Client: The target is a putative Se/S carrier protein-like domain-containing protein from a Clostridiales bacterium: MNDYIIAVFSLRTSTMQFNSALNRGGVKSLVIETPKAASASCGISVRFDIKNLERAKDILKQSGIKNFVRFYRVSFMYNQTRLTPVN

The starting nanobody, numbered sequentially rather than by an antibody scheme, is: QVQLQESGGGLVQAGGSLRLSCAASGTIISRNLSGWYRQAPGKEREFVATIDKDGSTDYADSVKGRFTISRDNAKNTVYLQMNSLKPEDTAVYYCAVFKLGRVDDPDAKNYWGQGTQVTVSS

Backbone model:
Amino acid sequence: MNDYIIAVFSLRTSTMQFNSALNRGGVKSLVIETPKAASASCGISVRFDIKNLERAKDILKQSGIKNFVRFYRVSFMYNQTRLTPVN
Amino acid sequence: QVQLQESGGGLVQAGGSLRLSCAASGTIISRNLSGWYRQAPGKEREFVATIDKDGSTDYADSVKGRFTISRDNAKNTVYLQMNSLKPEDTAVYYCAVFKLGRVDDPDAKNYWGQGTQVTVSS
């Protein structure tokens, strides 16, 4: 199972805009509840496969979408979910 | 099985109003994040508005003050009231329901309707 990336924004409108931009750009993505460990969130985030991280970064940069907080890598180990900040 | 059916689109003069409806079956609107997106010819689908479980609303800057999202829980229906319409509002409007889950939830899903055409003539 590949790890996921979540993109966290401080505004819900930014989250929805990025989800739309990723799908338009060919990166399959879902809106999900932001894990509690990810602070400074608006409560929803965009999840996509880690293999698309560099493409997602390019789409974000080109989009001009505001209020981006950060990407997190989501890892699954021993029935636990771990979030690691990603630059 | 979730189905979303949009209605209320049509041809309208600039400055006019339309009300779009999205009737849902197989999911409960009041328990999910719901919204409207639109796609103009030759352009990408863009966010328009959302309404959350608690009734909180969010709008794209381009429609703020002109459009109002609402819902009728008894009819399991989401609405988009569009006032002061402009030719640039011309698009196919899609209803969306976001069955949110945790990051690892296999049941988290985004559902889309078939779309309804809105054409605003100058």

Where do they meet?

Consultant: The binder's framework and CDR2 face the target's helical R12, T13 and M16, while CDR3 lies along the target strand from L30 to E33. Every structure and outcome here is computed, not measured.

Client: With Y59P, would the binder hold on more firmly?

Consultant: No, about as firmly, the prediction says. Either side chain in this CDR2 position only grazes target T13, so little seems at stake. The start remains the working design.

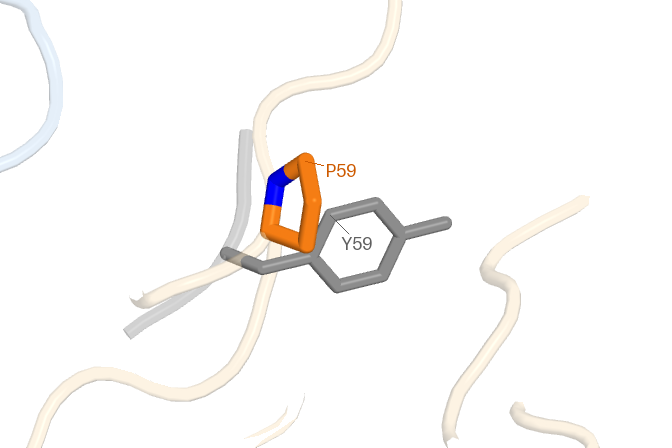
Y59P, with no target residue near enough to draw; close-ups show old side chains gray, new ones orange and target residues blue. These views use one predicted model apiece and draw its polar contacts as dashes; the description keeps to bonds found in a majority of the models.

Client: Does N110D gain or lose affinity?

Consultant: It loses predicted affinity and is dropped. In CDR3, N110 rests against target L30 and hydrogen-bonds to the V31 backbone. The mutant has no reliable pose, but a negative charge plausibly sits badly beside leucine and backbone oxygens.

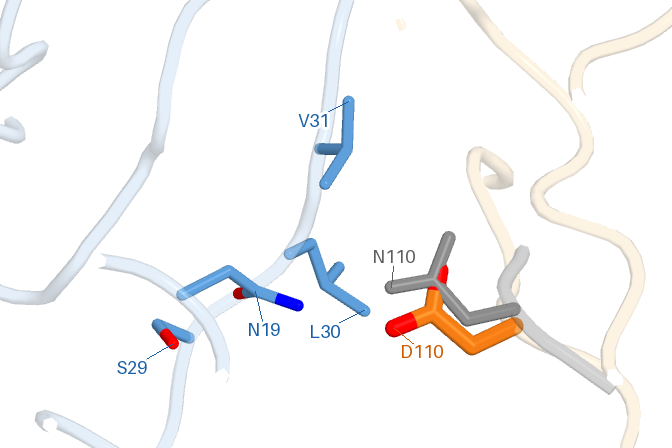
N110D beside target N19, S29, L30 and V31.

Client: Does T50M/N110Y compromise recognition?

Consultant: No, predicted recognition improves, making this the working design. CDR2 position 50 shifts from target M16 to R12. Y110 keeps the backbone bond and adds contacts with target N19 and V31, while binder K53 pairs with target E33. Neither mutation can be credited alone.

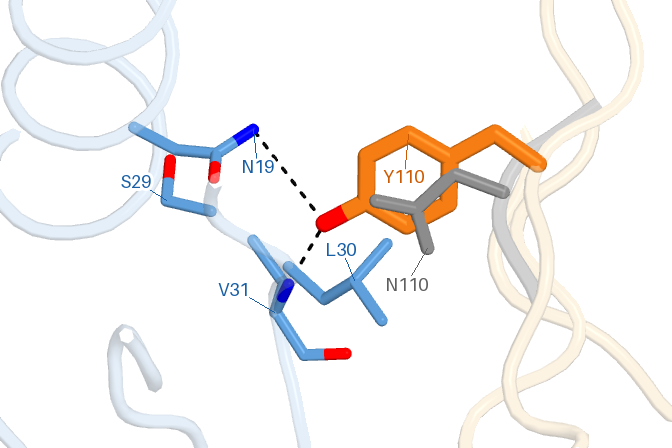
N110Y beside target N19, S29, L30 and V31.

Client: Does D58Q/V103T retain less affinity than the working design?

Consultant: Yes, far less by prediction, with no dependable pose, so it is discarded. Glutamine cannot form CDR2 D58's salt bridge with target R12. Threonine puts a hydroxyl where CDR3's V103 nestles among the target's nonpolar I32, P35 and V74. Either could hurt.

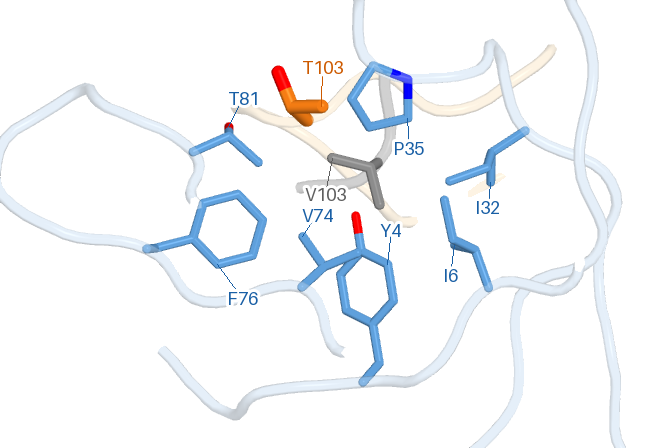
V103T among target I32, P35, V74 and their neighbours.

Client: Would L100I give a firmer hold?

Consultant: Yes, a much firmer predicted hold, and it becomes the working design. Leucine in this CDR3 position contacts only target V31; isoleucine also reaches I32, E33 and I44. Its shape apparently suits the strand better. Binder Y37 also gains contacts with the target helix, though the K53 salt bridge goes.

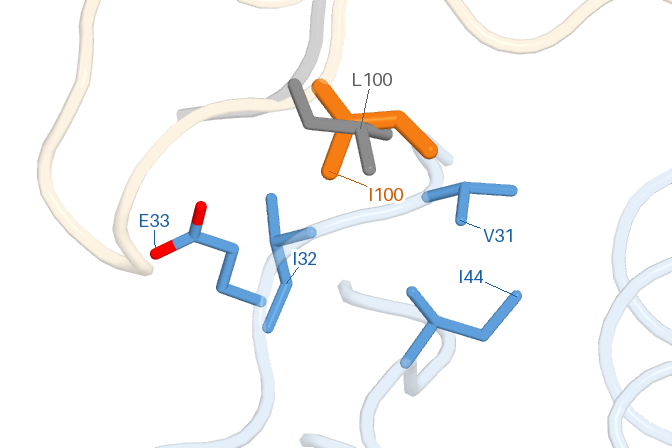
L100I against target V31, I32, E33 and I44.

Client: Is affinity gained or lost with Y110T?

Consultant: Neither; predicted affinity is about level, so tyrosine stays. Y110 now hydrogen-bonds to target N23 and the S29 backbone and leans on L30, whereas threonine merely brushes L30. Those contacts seem dispensable.

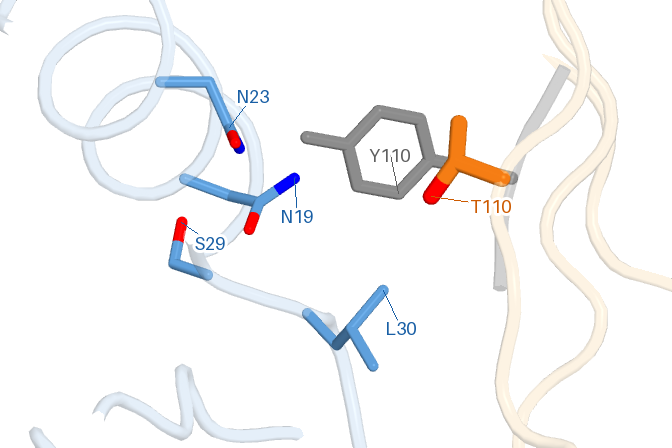
Y110T near target N19, N23, S29 and L30.

Client: Does recognition suffer with A108R?

Consultant: Yes, severely in the prediction, and it is dropped. CDR3's A108 lightly touches target L30 and I32. Arginine lies against both but brings its charge near target R47, and binder Y37 loses its helix contacts. Repulsion is a likely cause.

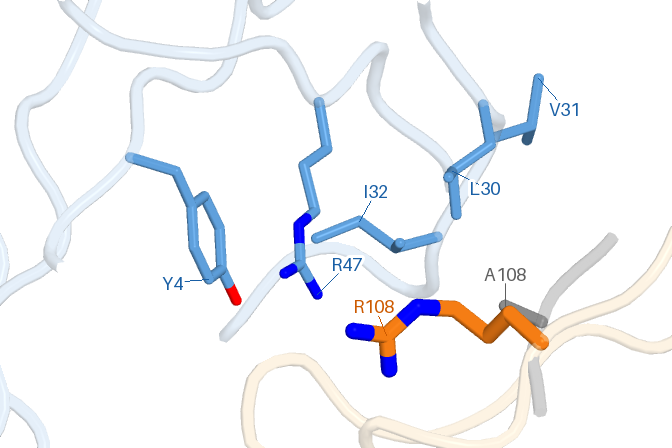
A108R near target L30, I32 and R47.

Client: Does K53R/Y110N retain less affinity?

Consultant: No, it holds more predicted affinity and becomes the working design. In CDR2, K53 scarcely reaches target E33, while arginine forms a salt bridge. N110 keeps the bond to the target's S29 backbone and trades N23 for N19. The bridge may help, but the two effects are not separated.

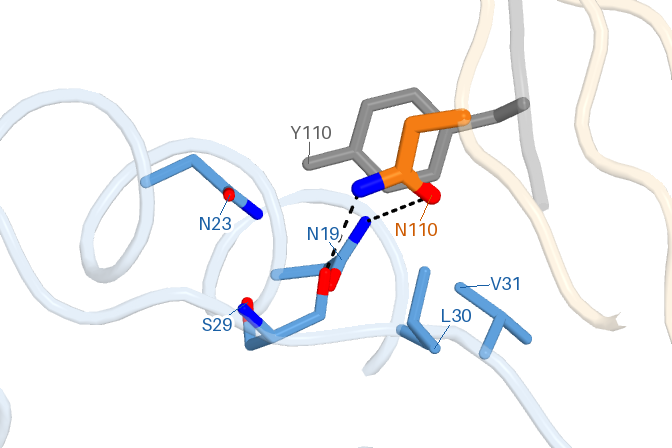
Y110N near target N19, N23, S29, L30 and V31.

Client: Would the binder grip more firmly with D58E?

Consultant: No, the modelled grip is similar, so aspartate stays. Both acids pair with target R12 and contact T13, suggesting that the extra length matters little.

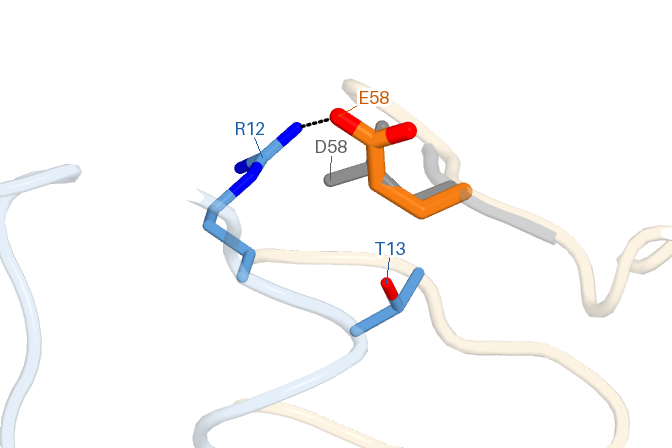
D58E beside target R12 and T13.

Client: Tell me whether D52N/T57K gains or loses affinity.

Consultant: It loses a great deal of predicted affinity and is discarded. Both positions are in CDR2. N52 gives up the salt bridge with target R12, and K57 makes no lasting contact where threonine grazed R12. Removing an acid and adding a base near that arginine could each contribute.

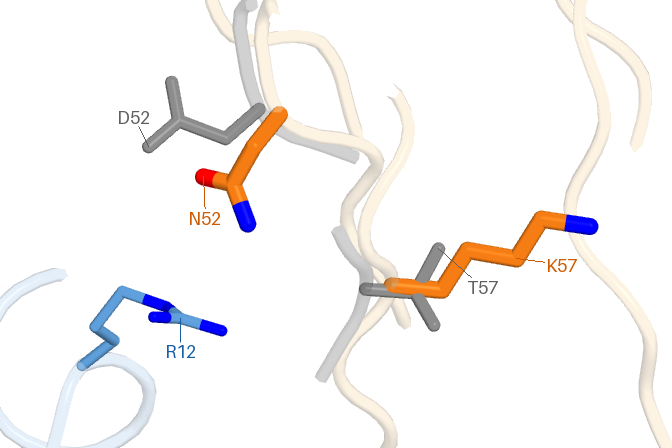
D52N/T57K beside target R12.

Client: Does F98H compromise recognition?

Consultant: No, predicted recognition is essentially unaffected, and phenylalanine stays. Either ring in this CDR3 position rests on target M16, which probably explains the tolerance, although binder Y37 loses its bond to the M16 backbone.

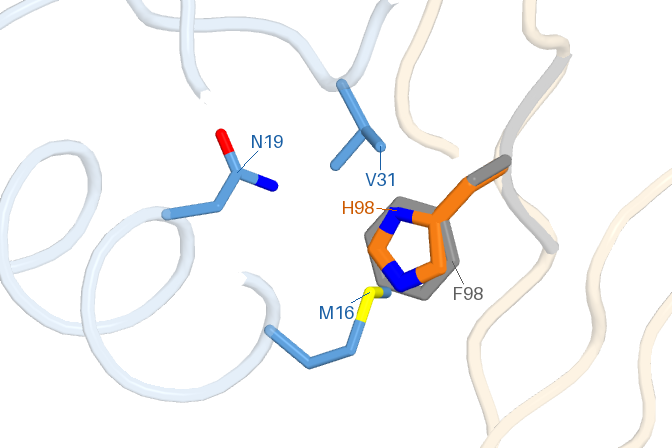
F98H near target M16, N19 and V31.

Client: Does L33R/Y59V retain less affinity?

Consultant: Yes, far less is predicted, and no credible pose emerges, so it is dropped. CDR1's L33 lies against target M16, an unpromising place for a charge. Since position 59 hardly meets target T13 and tolerates proline, I suspect the arginine, without proof.

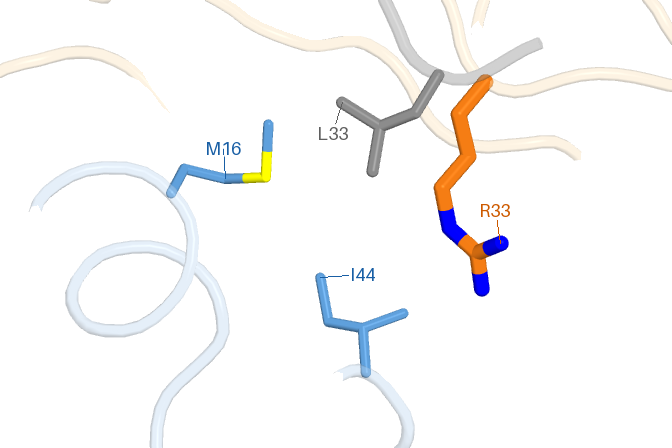
L33R near target M16 and I44.

Client: Would V103D/A108F hold the target more firmly?

Consultant: No, far less firmly as modelled, so neither is kept. D103 loses valine's packing with target I32, P35 and V74 and its backbone bond to R47. F108 adds target I32 to alanine's L30 contact. A charge at the nonpolar patch seems costly, though the bulkier ring may share the blame.

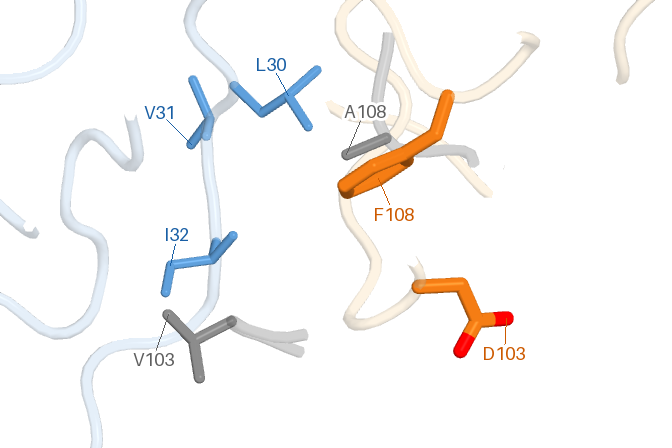
V103D/A108F near target L30, V31 and I32, with the old binder laid onto the new pose.

Client: Does affinity rise or fall with D58V/F98L?

Consultant: Predicted affinity falls sharply, and both are dropped. V58 still touches target R12 and T13 but forms no salt bridge. L98 keeps the target M16 contact and adds V31. The missing acid is the likelier cause, though it is not isolated.

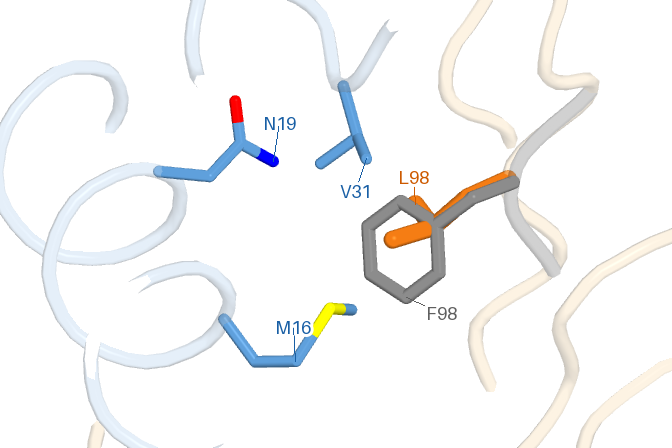
F98L near target M16, N19 and V31.

Client: Does N32Y/R53K impair recognition?

Consultant: Yes, predicted recognition weakens, so the working design stands. CDR1 position 32 has no stable target contact either way. Lysine loses arginine's salt bridge with target E33, and binder N110 lets go of target N19. That hints at the bridge's value, although the tyrosine could act indirectly.

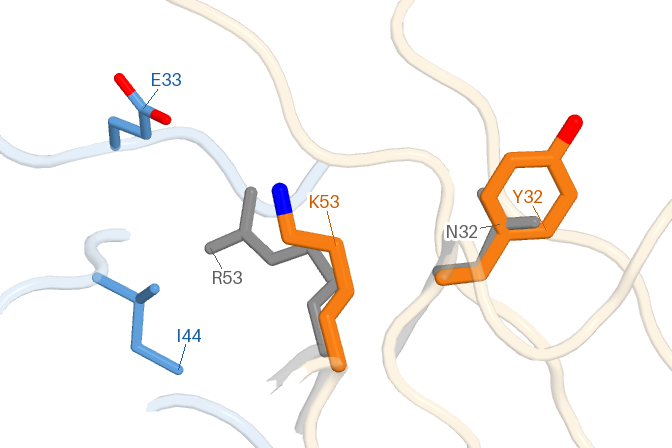
N32Y/R53K with target E33 and I44.

Client: Does I100R/D105E retain less affinity?

Consultant: No, predicted affinity is about the same, and neither is adopted. R100 still lies along target V31 and E33, exchanging I32 for I44. E105 loses aspartate's backbone bond to target R47, and CDR3 rearranges, with V103 reaching target Y4 and T81. Gains and losses may cancel.

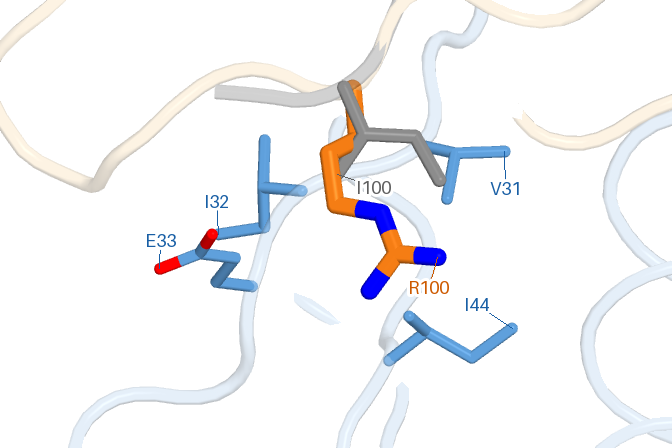
I100R against target V31, I32, E33 and I44.

Client: Which design comes out best overall?

Consultant: The one carrying T50M/K53R/L100I, with position 110 back to asparagine. It has a confidently modelled interface and far better predicted binding than the start: QVQLQESGGGLVQAGGSLRLSCAASGTIISRNLSGWYRQAPGKEREFVAMIDRDGSTDYADSVKGRFTISRDNAKNTVYLQMNSLKPEDTAVYYCAVFKIGRVDDPDAKNYWGQGTQVTVSS

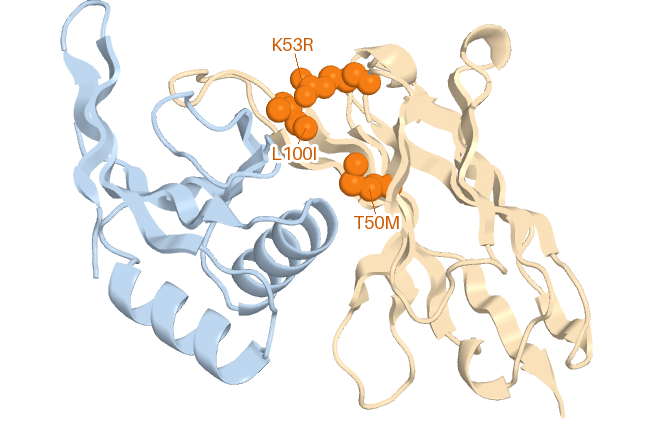
The final complex, target pale blue and binder pale orange, with side chains that differ from the start as orange spheres.

Client: So what does this target want from a binder?

Consultant: The predictions favor acids at binder positions 52 and 58 around target R12, with either aspartate or glutamate at 58, and arginine at 53 facing target E33. They favor leucine at 33 and a ring at 98 against target M16, and valine at 103 on the target's I32, P35 and V74 patch. Most of those preferences rest on paired mutations. The clearest single gain is isoleucine over leucine at 100, along the target strand.

Position 59 tolerates proline, and 110 accepts several neutral polar side chains. The predictions argue against aspartate at 110, arginine at 108 near target R47 and, more tentatively, removing either acid or putting polar or charged groups at 33 and 103.